# Fitting a nanobody to a DUF4143 protein

The target is a DUF4143 domain-containing protein from Microbacterium: MTVANLRVVGFVVSELLKQQARSEHEYDLFHFRDRDGIEVDIVVELRDGSVLAFEVKAGSTVKSEHFRGLRFLRDRLGDRFLGGYVLNTASRGVAFGDRLGALPISALSEL

The starting nanobody, numbered sequentially along its chain, is: QVQLVESGGGLVQAGGSLRLSCAASGYISSINTIGWYRQAPGKERELVAGIYIAGGSTYYADSVKGRFTISRDNAKNTVYLQMNSLKPEDTAVYYCAARDFVDPGPKYWGQGTQVTVSS

Co-folded model of the target and the binder:
């Protein structure tokens, strides 16, 4: 919701696109909320319809409930879904099922 | 539950301009993009231009880049297509369409407005 969250997500998106050799991709950012109260903090949609999604959490502990909205988008969007990430203060990244994971914010700032 | 109403079509000479409007009403809070599509007789419907509602990013078919401009009125639920330097091959029925984020393509369609470009 805040400017700080948008700056962090912008940095993460830039780094992930470099790793996928997708330089110069245009994208749009938005908050997702459906009628049933499923929320995802930040959703990135590329011009080709591909999606990256992010939740921002203050803690360092990864919990399954942090991925509720990310799993919803993964399952709903199918092949459009490139990946979903919880950004937190932990020191290391953790994979959390198919195309889901947690990423430390500090690790991305070192690139 | 989303209704789209196009207006602004008509007959125009080649090189001329038209401005199409798409007024959206109903349950519009879920709409992610609004776009313009066109269909000429005997051809498939094709994307012309679109706009992301949240961020305002725009996109265009190659055949209209530099000639057409899509825009949105921030105070209204209305999307415009400014069509300049019109060519006879732009002759078509133009449709406004809206897409929910979770759907891969447009879900709601207007009835269409005819654009005819005479040589």
């Amino acid at each position: 919701m805040t400017v700080a969250n948008l700056r962090v997500v912008g940095f993460v998106v830039s780094e992930l696109l470099k790793q996928q050799a997708r330089s110069e991709h245009e994208y749009d950012l938005f908050h997702f909320r459906d009628r049933d109260g499923i929320e995802v903090d930040i959703v990135v949609e590329l011009r080709d319809g591909s999606v990256l999604a992010f939740e921002v959490k203050a803690g360092s502990t990864v919990k399954s409930e942090h991925f509720r909205g990310l799993r919803f988008l993964r399952d709903r969007l199918g092949d459009r879904f490139l990946g979903g990430y919880v950004l937190n203060t932990a020191s290391r990244g953790v994979a959390f099922g198919d195309r889901l994971g947690a990423l430390p914010i500090s690790a991305l700032s070192e690139l | 539950q989303v209704q789209l109403v196009e207006s602004g079509g008509g007959l125009v000479q080649a090189g001329g301009s038209l401005r199409l409007s798409c007024a959206a009403s109903g349950y519009i809070s879920s709409i992610n993009t609004i776009g313009w599509y066109r269909q000429a007789p005997g051809k498939e419907r094709e994307l012309v231009a679109g706009i992301y509602i949240a961020g305002g990013s725009t996109y265009y078919a190659d055949s209209v880049k530099g000639r057409f401009t899509i825009s949105r009125d921030n105070a209204k639920n209305t999307v415009y297509l400014q069509m300049n330097s019109l060519k006879p091959e732009d002759t078509a029925v133009y449709y406004c369409a809206a897409r929910d984020f979770v759907d891969p393509g447009p879900k709601y369609w207007g009835q269409g407005t005819q654009v005819t470009v005479s040589s």

All structures and outcomes here are computational predictions, not experimental measurements.

## CDR3 and the end of CDR1

What does V102L, in CDR3, do to the starting nanobody? Predicted binding is improved. The starting sequence cannot be placed reliably on the target, whereas L102 now rests against target F32 and R76 and makes a backbone hydrogen bond to target R80. Leucine's extra reach probably helps it cover the aromatic ring and the nonpolar stem of the arginine. This design becomes the parent sequence.

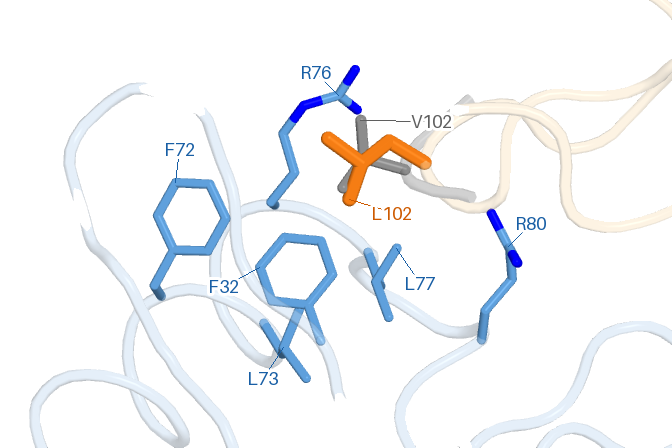
V102L beside target F32, R76 and R80, with the old side chain gray, the new one orange and target residues blue. Dashes in these pictures mark polar contacts in a single prediction; the text counts only contacts that most of the models share.

How does N32K/L102Y, changing CDR1 and CDR3 together, compare? It is far less likely to bind, by the model. In the parent, binder N32 hydrogen-bonds to target E45 while binder L102 lies against target F32 and R76. The variant has no dependable placement, so neither substitution can be singled out, and both are dropped.

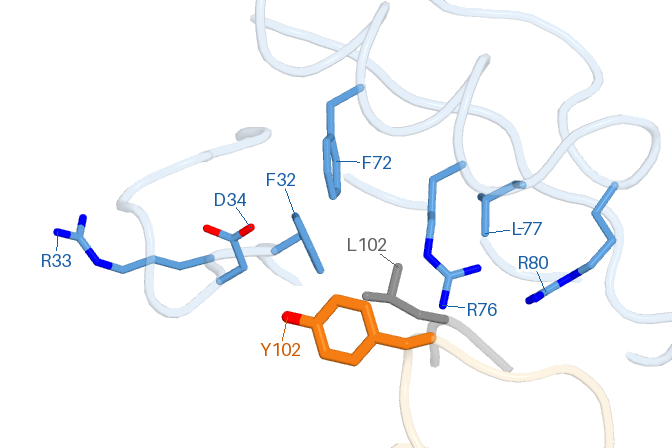
L102Y overlaid on the parent's pose, near target F32, F72 and R76.

What follows from R99Y in CDR3? Predicted binding is sharply reduced, and the binding mode becomes uncertain. Binder R99 forms a salt bridge with target E45, despite sitting near the positive target R80. Neutral tyrosine cannot make that bridge, which suggests that arginine's attraction outweighs the nearby repulsion. R99 stays.

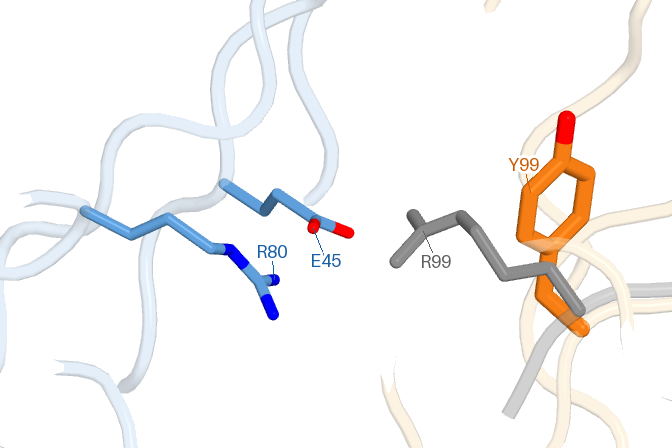
R99Y overlaid on the parent's pose, with target E45 and R80.

## CDR2 and its neighboring loops

What is the effect of I28T/G55S, in CDR1 and CDR2? Predicted binding is essentially unchanged. Binder position 28 makes no lasting contact with either side chain. Binder S55 hydrogen-bonds to target D28, as G55 did through a backbone bond, while binder Y52 and S57 lose hydrogen bonds to the backbones of target L46 and Y27, respectively. Those bonds may be dispensable or compensated for. The parent is retained.

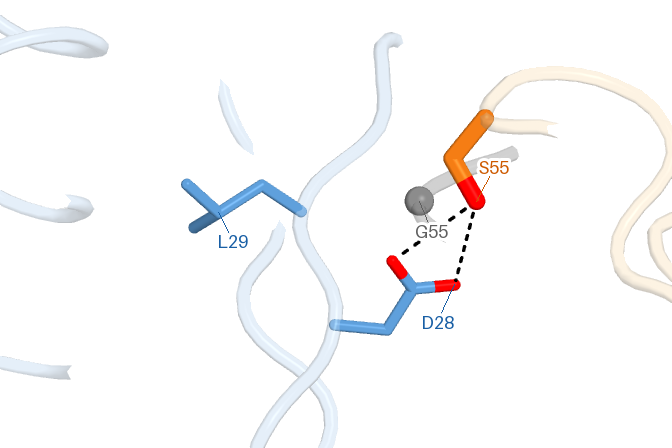
G55S beside target D28 and L29.

How does Y59R in CDR2 fare? This design is expected to be a much weaker binder and is set aside. Binder Y59 lies against target R47, and with arginine in its place no convincing complex emerges. A plausible reason is that a ring suited to lying along an arginine has become a charge that repels it.

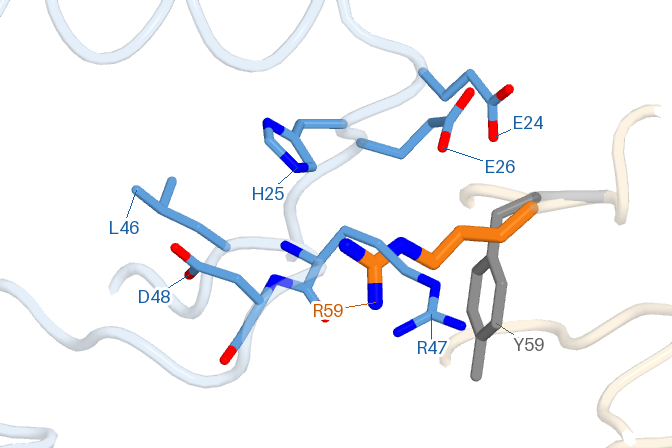
Y59R overlaid on the parent's pose, near target E26, R47 and D48.

What happens with N32Q in CDR1? Predicted binding is greatly reduced, so the parent stands. Binder N32 hydrogen-bonds to target E45, whereas the glutamine variant cannot be positioned with confidence. Glutamine carries the same amide one carbon farther out, perhaps misplacing it without offering a different interaction in return.

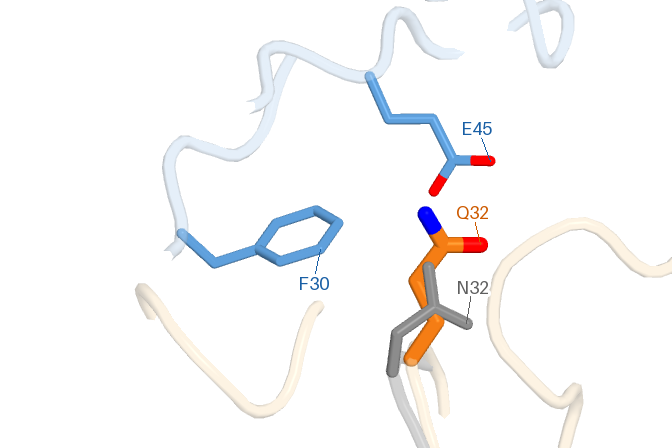
N32Q overlaid on the parent's pose, with target F30 and E45.

Where does G55D/L102F, in CDR2 and CDR3, leave the nanobody? By the model it is much less likely to bind, and its placement is unresolved. Aspartate may be repelled by target D28, the backbone hydrogen-bond partner of binder G55. Alternatively, phenylalanine may fit poorly where binder L102 meets target F32 and R76. The pair cannot distinguish these explanations, and neither substitution is kept.

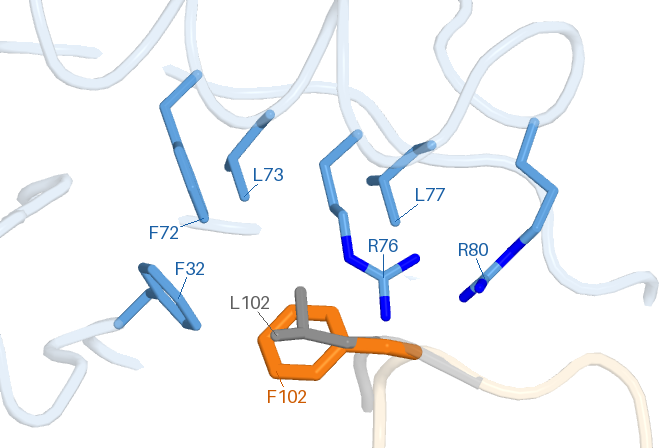
L102F overlaid on the parent's pose, among target F32, F72, L73 and R76.

What about N32R in CDR1? This design is expected to be a stronger binder. Asparagine's hydrogen bond to target E45 gives way to a salt bridge with target D28 and contact with target F30. Arginine's long stem and charged tip seem to suit this aromatic and acidic surface.

The surroundings also shift. Binder Y52 leaves target D28 and the L46 backbone for target R47, and binder G55 loses its bond to target D28. Binder S57 gains a hydrogen bond to target R47, and binder F101 reaches target L73. N32R joins the parent sequence.

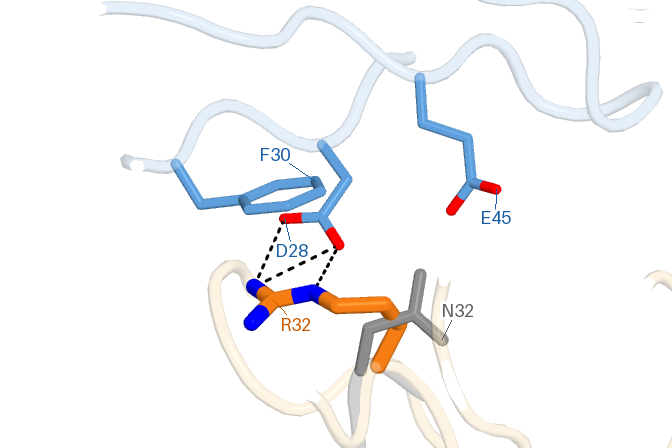
N32R with target D28, F30 and E45.

What comes of S30N/Y52R, in CDR1 and CDR2? Predicted binding is improved, and both substitutions are carried forward. Binder S30 had no persistent contact, but N30 meets target F32 and hydrogen-bonds to the backbone of target R33. Binder R52 exchanges tyrosine's contact with target R47 for a salt bridge to target D28, though it remains near R47's positive charge.

Meanwhile, binder Y27 gains packing and a backbone hydrogen bond at target D34, and binder A54 settles against target D28. Binder R32 loses its bridge to target D28, and binder S57 its bond to target R47. Either substitution, or both, could account for the gain.

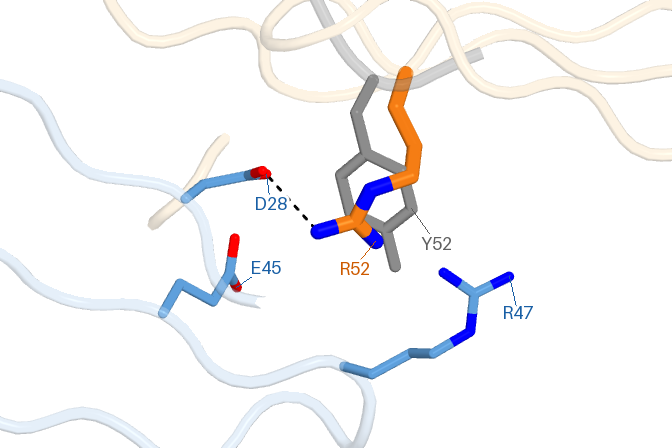
Y52R with target D28, E45 and R47.

## Around target E45 and R47

How does the nanobody respond to R99K in CDR3? It is expected to be a far weaker binder. Position 99 loses its salt bridge with target E45 but remains near target R80, and binder L102 loses its backbone bond to that arginine. New bridges, from binder R32 to target D28 and E45 and from binder R52 to target E45, do not make up the difference. Arginine's reach and broad tip apparently matter beyond its charge, and R99 is retained.

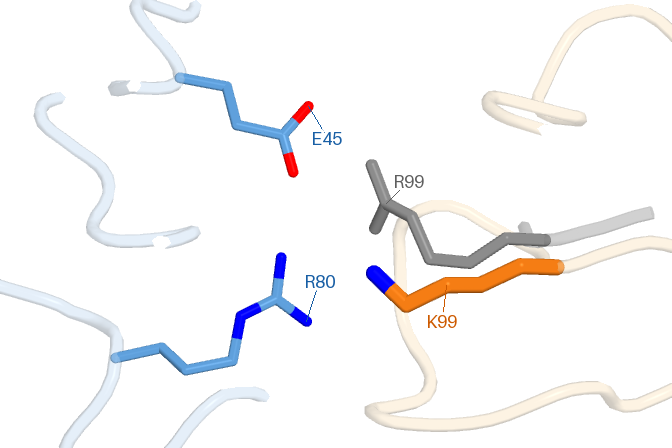
R99K beside target E45 and R80.

What does S57Y in CDR2 do? The design is about as likely to bind as its parent, by the model. Binder S57 only grazes target R47, and tyrosine merely brushes target E26 and R47. The larger side chain seems to find little to hold, and it is not adopted.

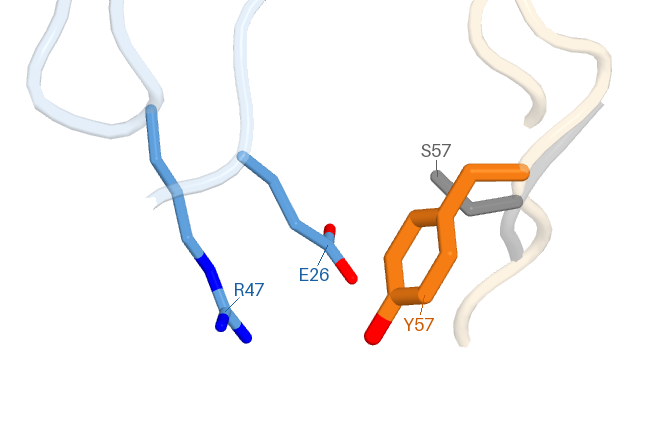
S57Y near target E26 and R47.

## Along target H31 to R35

What is the result of Y27W in CDR1? Predicted binding is about the same. Tryptophan preserves tyrosine's packing against target D34 and R35 but loses its hydrogen bonds to the backbone of target R33 and D34. This suggests that a broad aromatic surface can suffice here without the hydroxyl. The parent keeps Y27.

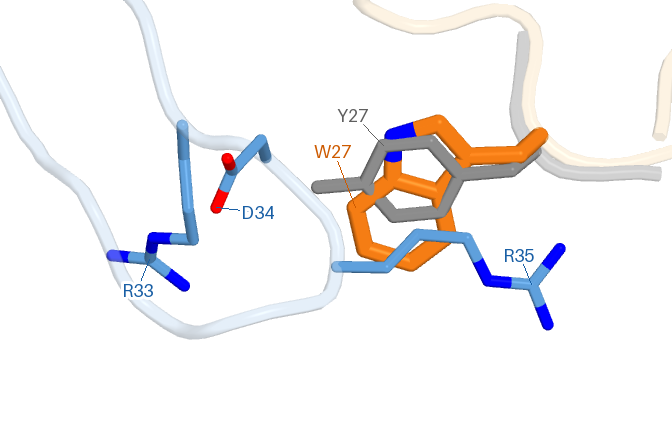
Y27W beside target R33, D34 and R35.

How does Y27S/R99K, in CDR1 and CDR3, turn out? Predicted binding is strongly reduced, and the pair is discarded. Binder S27 sustains none of tyrosine's contacts with target R33, D34 and R35. Binder K99, still near target R80, does keep the salt bridge to target E45 this time. Since R99K alone already causes a large predicted loss, serine's share cannot be determined.

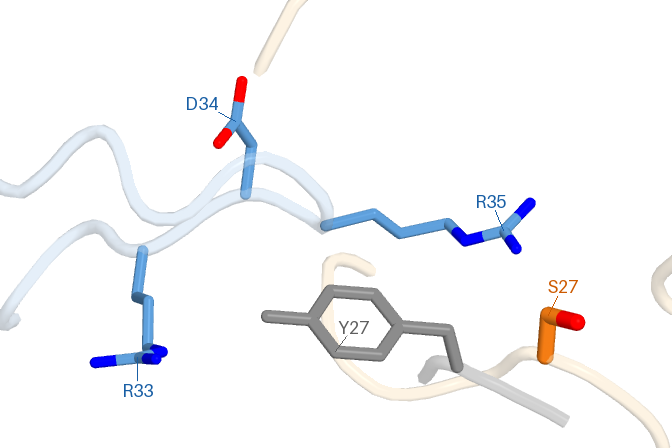
Y27S beside target R33, D34 and R35.

What happens with S29Y/P104R, also in CDR1 and CDR3? The design is more likely to bind, by the model. Binder S29 only skimmed target R33, whereas Y29 lies against it and hydrogen-bonds to target H31. Binder P104 hardly reached target R80, whereas R104 rests on it and forms a salt bridge with target D79. Binder Y27 loses its bond to the target D34 backbone. Both longer side chains turn marginal contacts into fuller ones, though their separate contributions are unknown. Both enter the parent sequence.

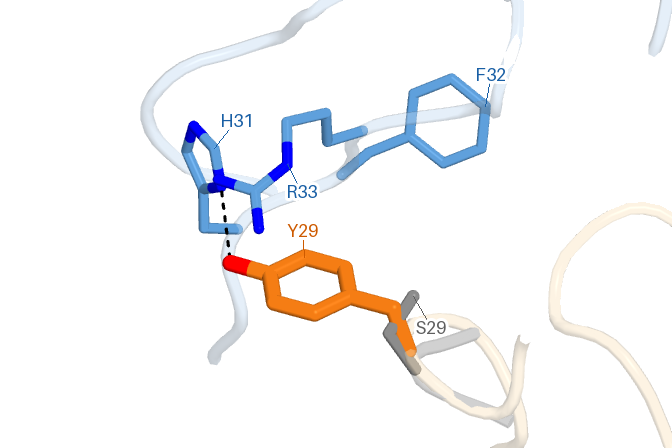
S29Y with target H31, F32 and R33.

What does N30Y in CDR1 bring? This design is expected to be a much weaker binder, and N30 stays. Asparagine fits against target F32 while hydrogen-bonding to the backbone of target R33, but the tyrosine variant yields no trustworthy complex. Its ring may be too bulky for such a close approach to the backbone.

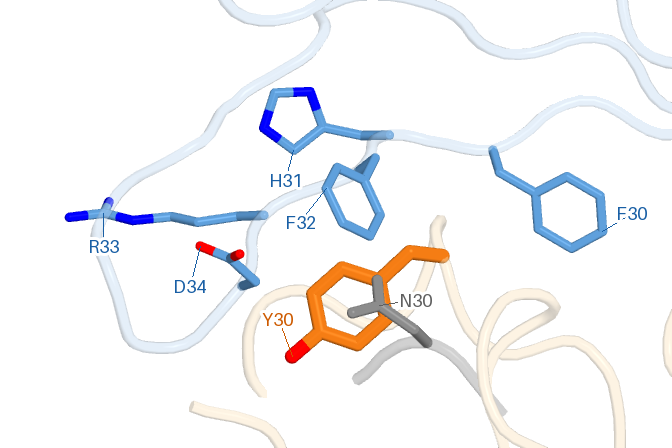
N30Y overlaid on the parent's pose, along target F30 to D34.

How does Y27V in CDR1 compare with the parent? Predicted binding is reduced, so valine is not kept. Tyrosine's hydrogen bond to the target R33 backbone and its packing against target D34 and R35 disappear. Binder Y29 also loses its bond to target H31, and binder L102 its contact with target F72. Given that tryptophan is tolerated, valine is probably too short to reach this loop.

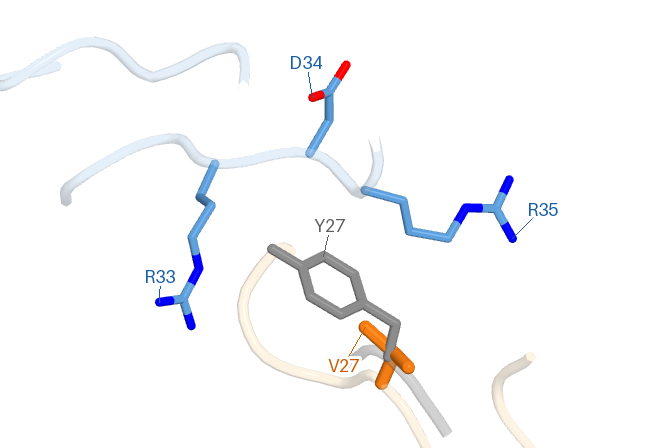
Y27V beside target R33, D34 and R35.

## The whole interface

The best design carries S29Y/S30N/N32R/Y52R/V102L/P104R, has a confidently modelled interface and is expected to be a far stronger binder than the start: QVQLVESGGGLVQAGGSLRLSCAASGYIYNIRTIGWYRQAPGKERELVAGIRIAGGSTYYADSVKGRFTISRDNAKNTVYLQMNSLKPEDTAVYYCAARDFLDRGPKYWGQGTQVTVSS

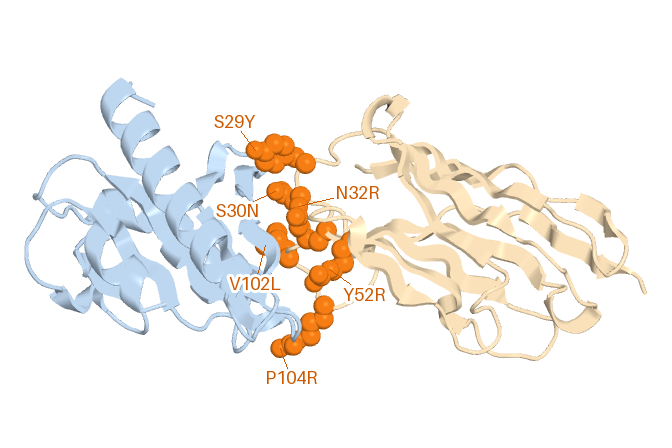
The final complex, with the target pale blue, the binder pale orange and side chains that differ from the start as orange spheres.

The predictions favor a hydrophobic center in CDR3. Binder F101, never varied here, lies among target F30, F32, V43, E45, V51, L73 and L77. Binder L102 covers target F32, F72 and R76, and both residues make backbone hydrogen bonds to target R80.

Around that center, they favor complementary charges: binder R99 with target E45, binder R52 with target E26 and D28, binder D103 with target R76, and binder R104 with target D79. In CDR1, they favor a large aromatic at 27 against target D34 and R35, tyrosine at 29 and compact asparagine at 30 along target H31 to R33, and arginine at 32 against target F30. Support for binder Y29, R52 and R104 comes only from paired substitutions.

The predictions argue against lysine or tyrosine at binder position 99, glutamine at 32, tyrosine at 30, valine at 27 and arginine at 59. Aromatics at 102 and aspartate at 55 are suspect, but never tested alone. On this target, keeping a charge or functional group does not guarantee that predicted binding survives, probably because the side chain's length and shape must fit as well.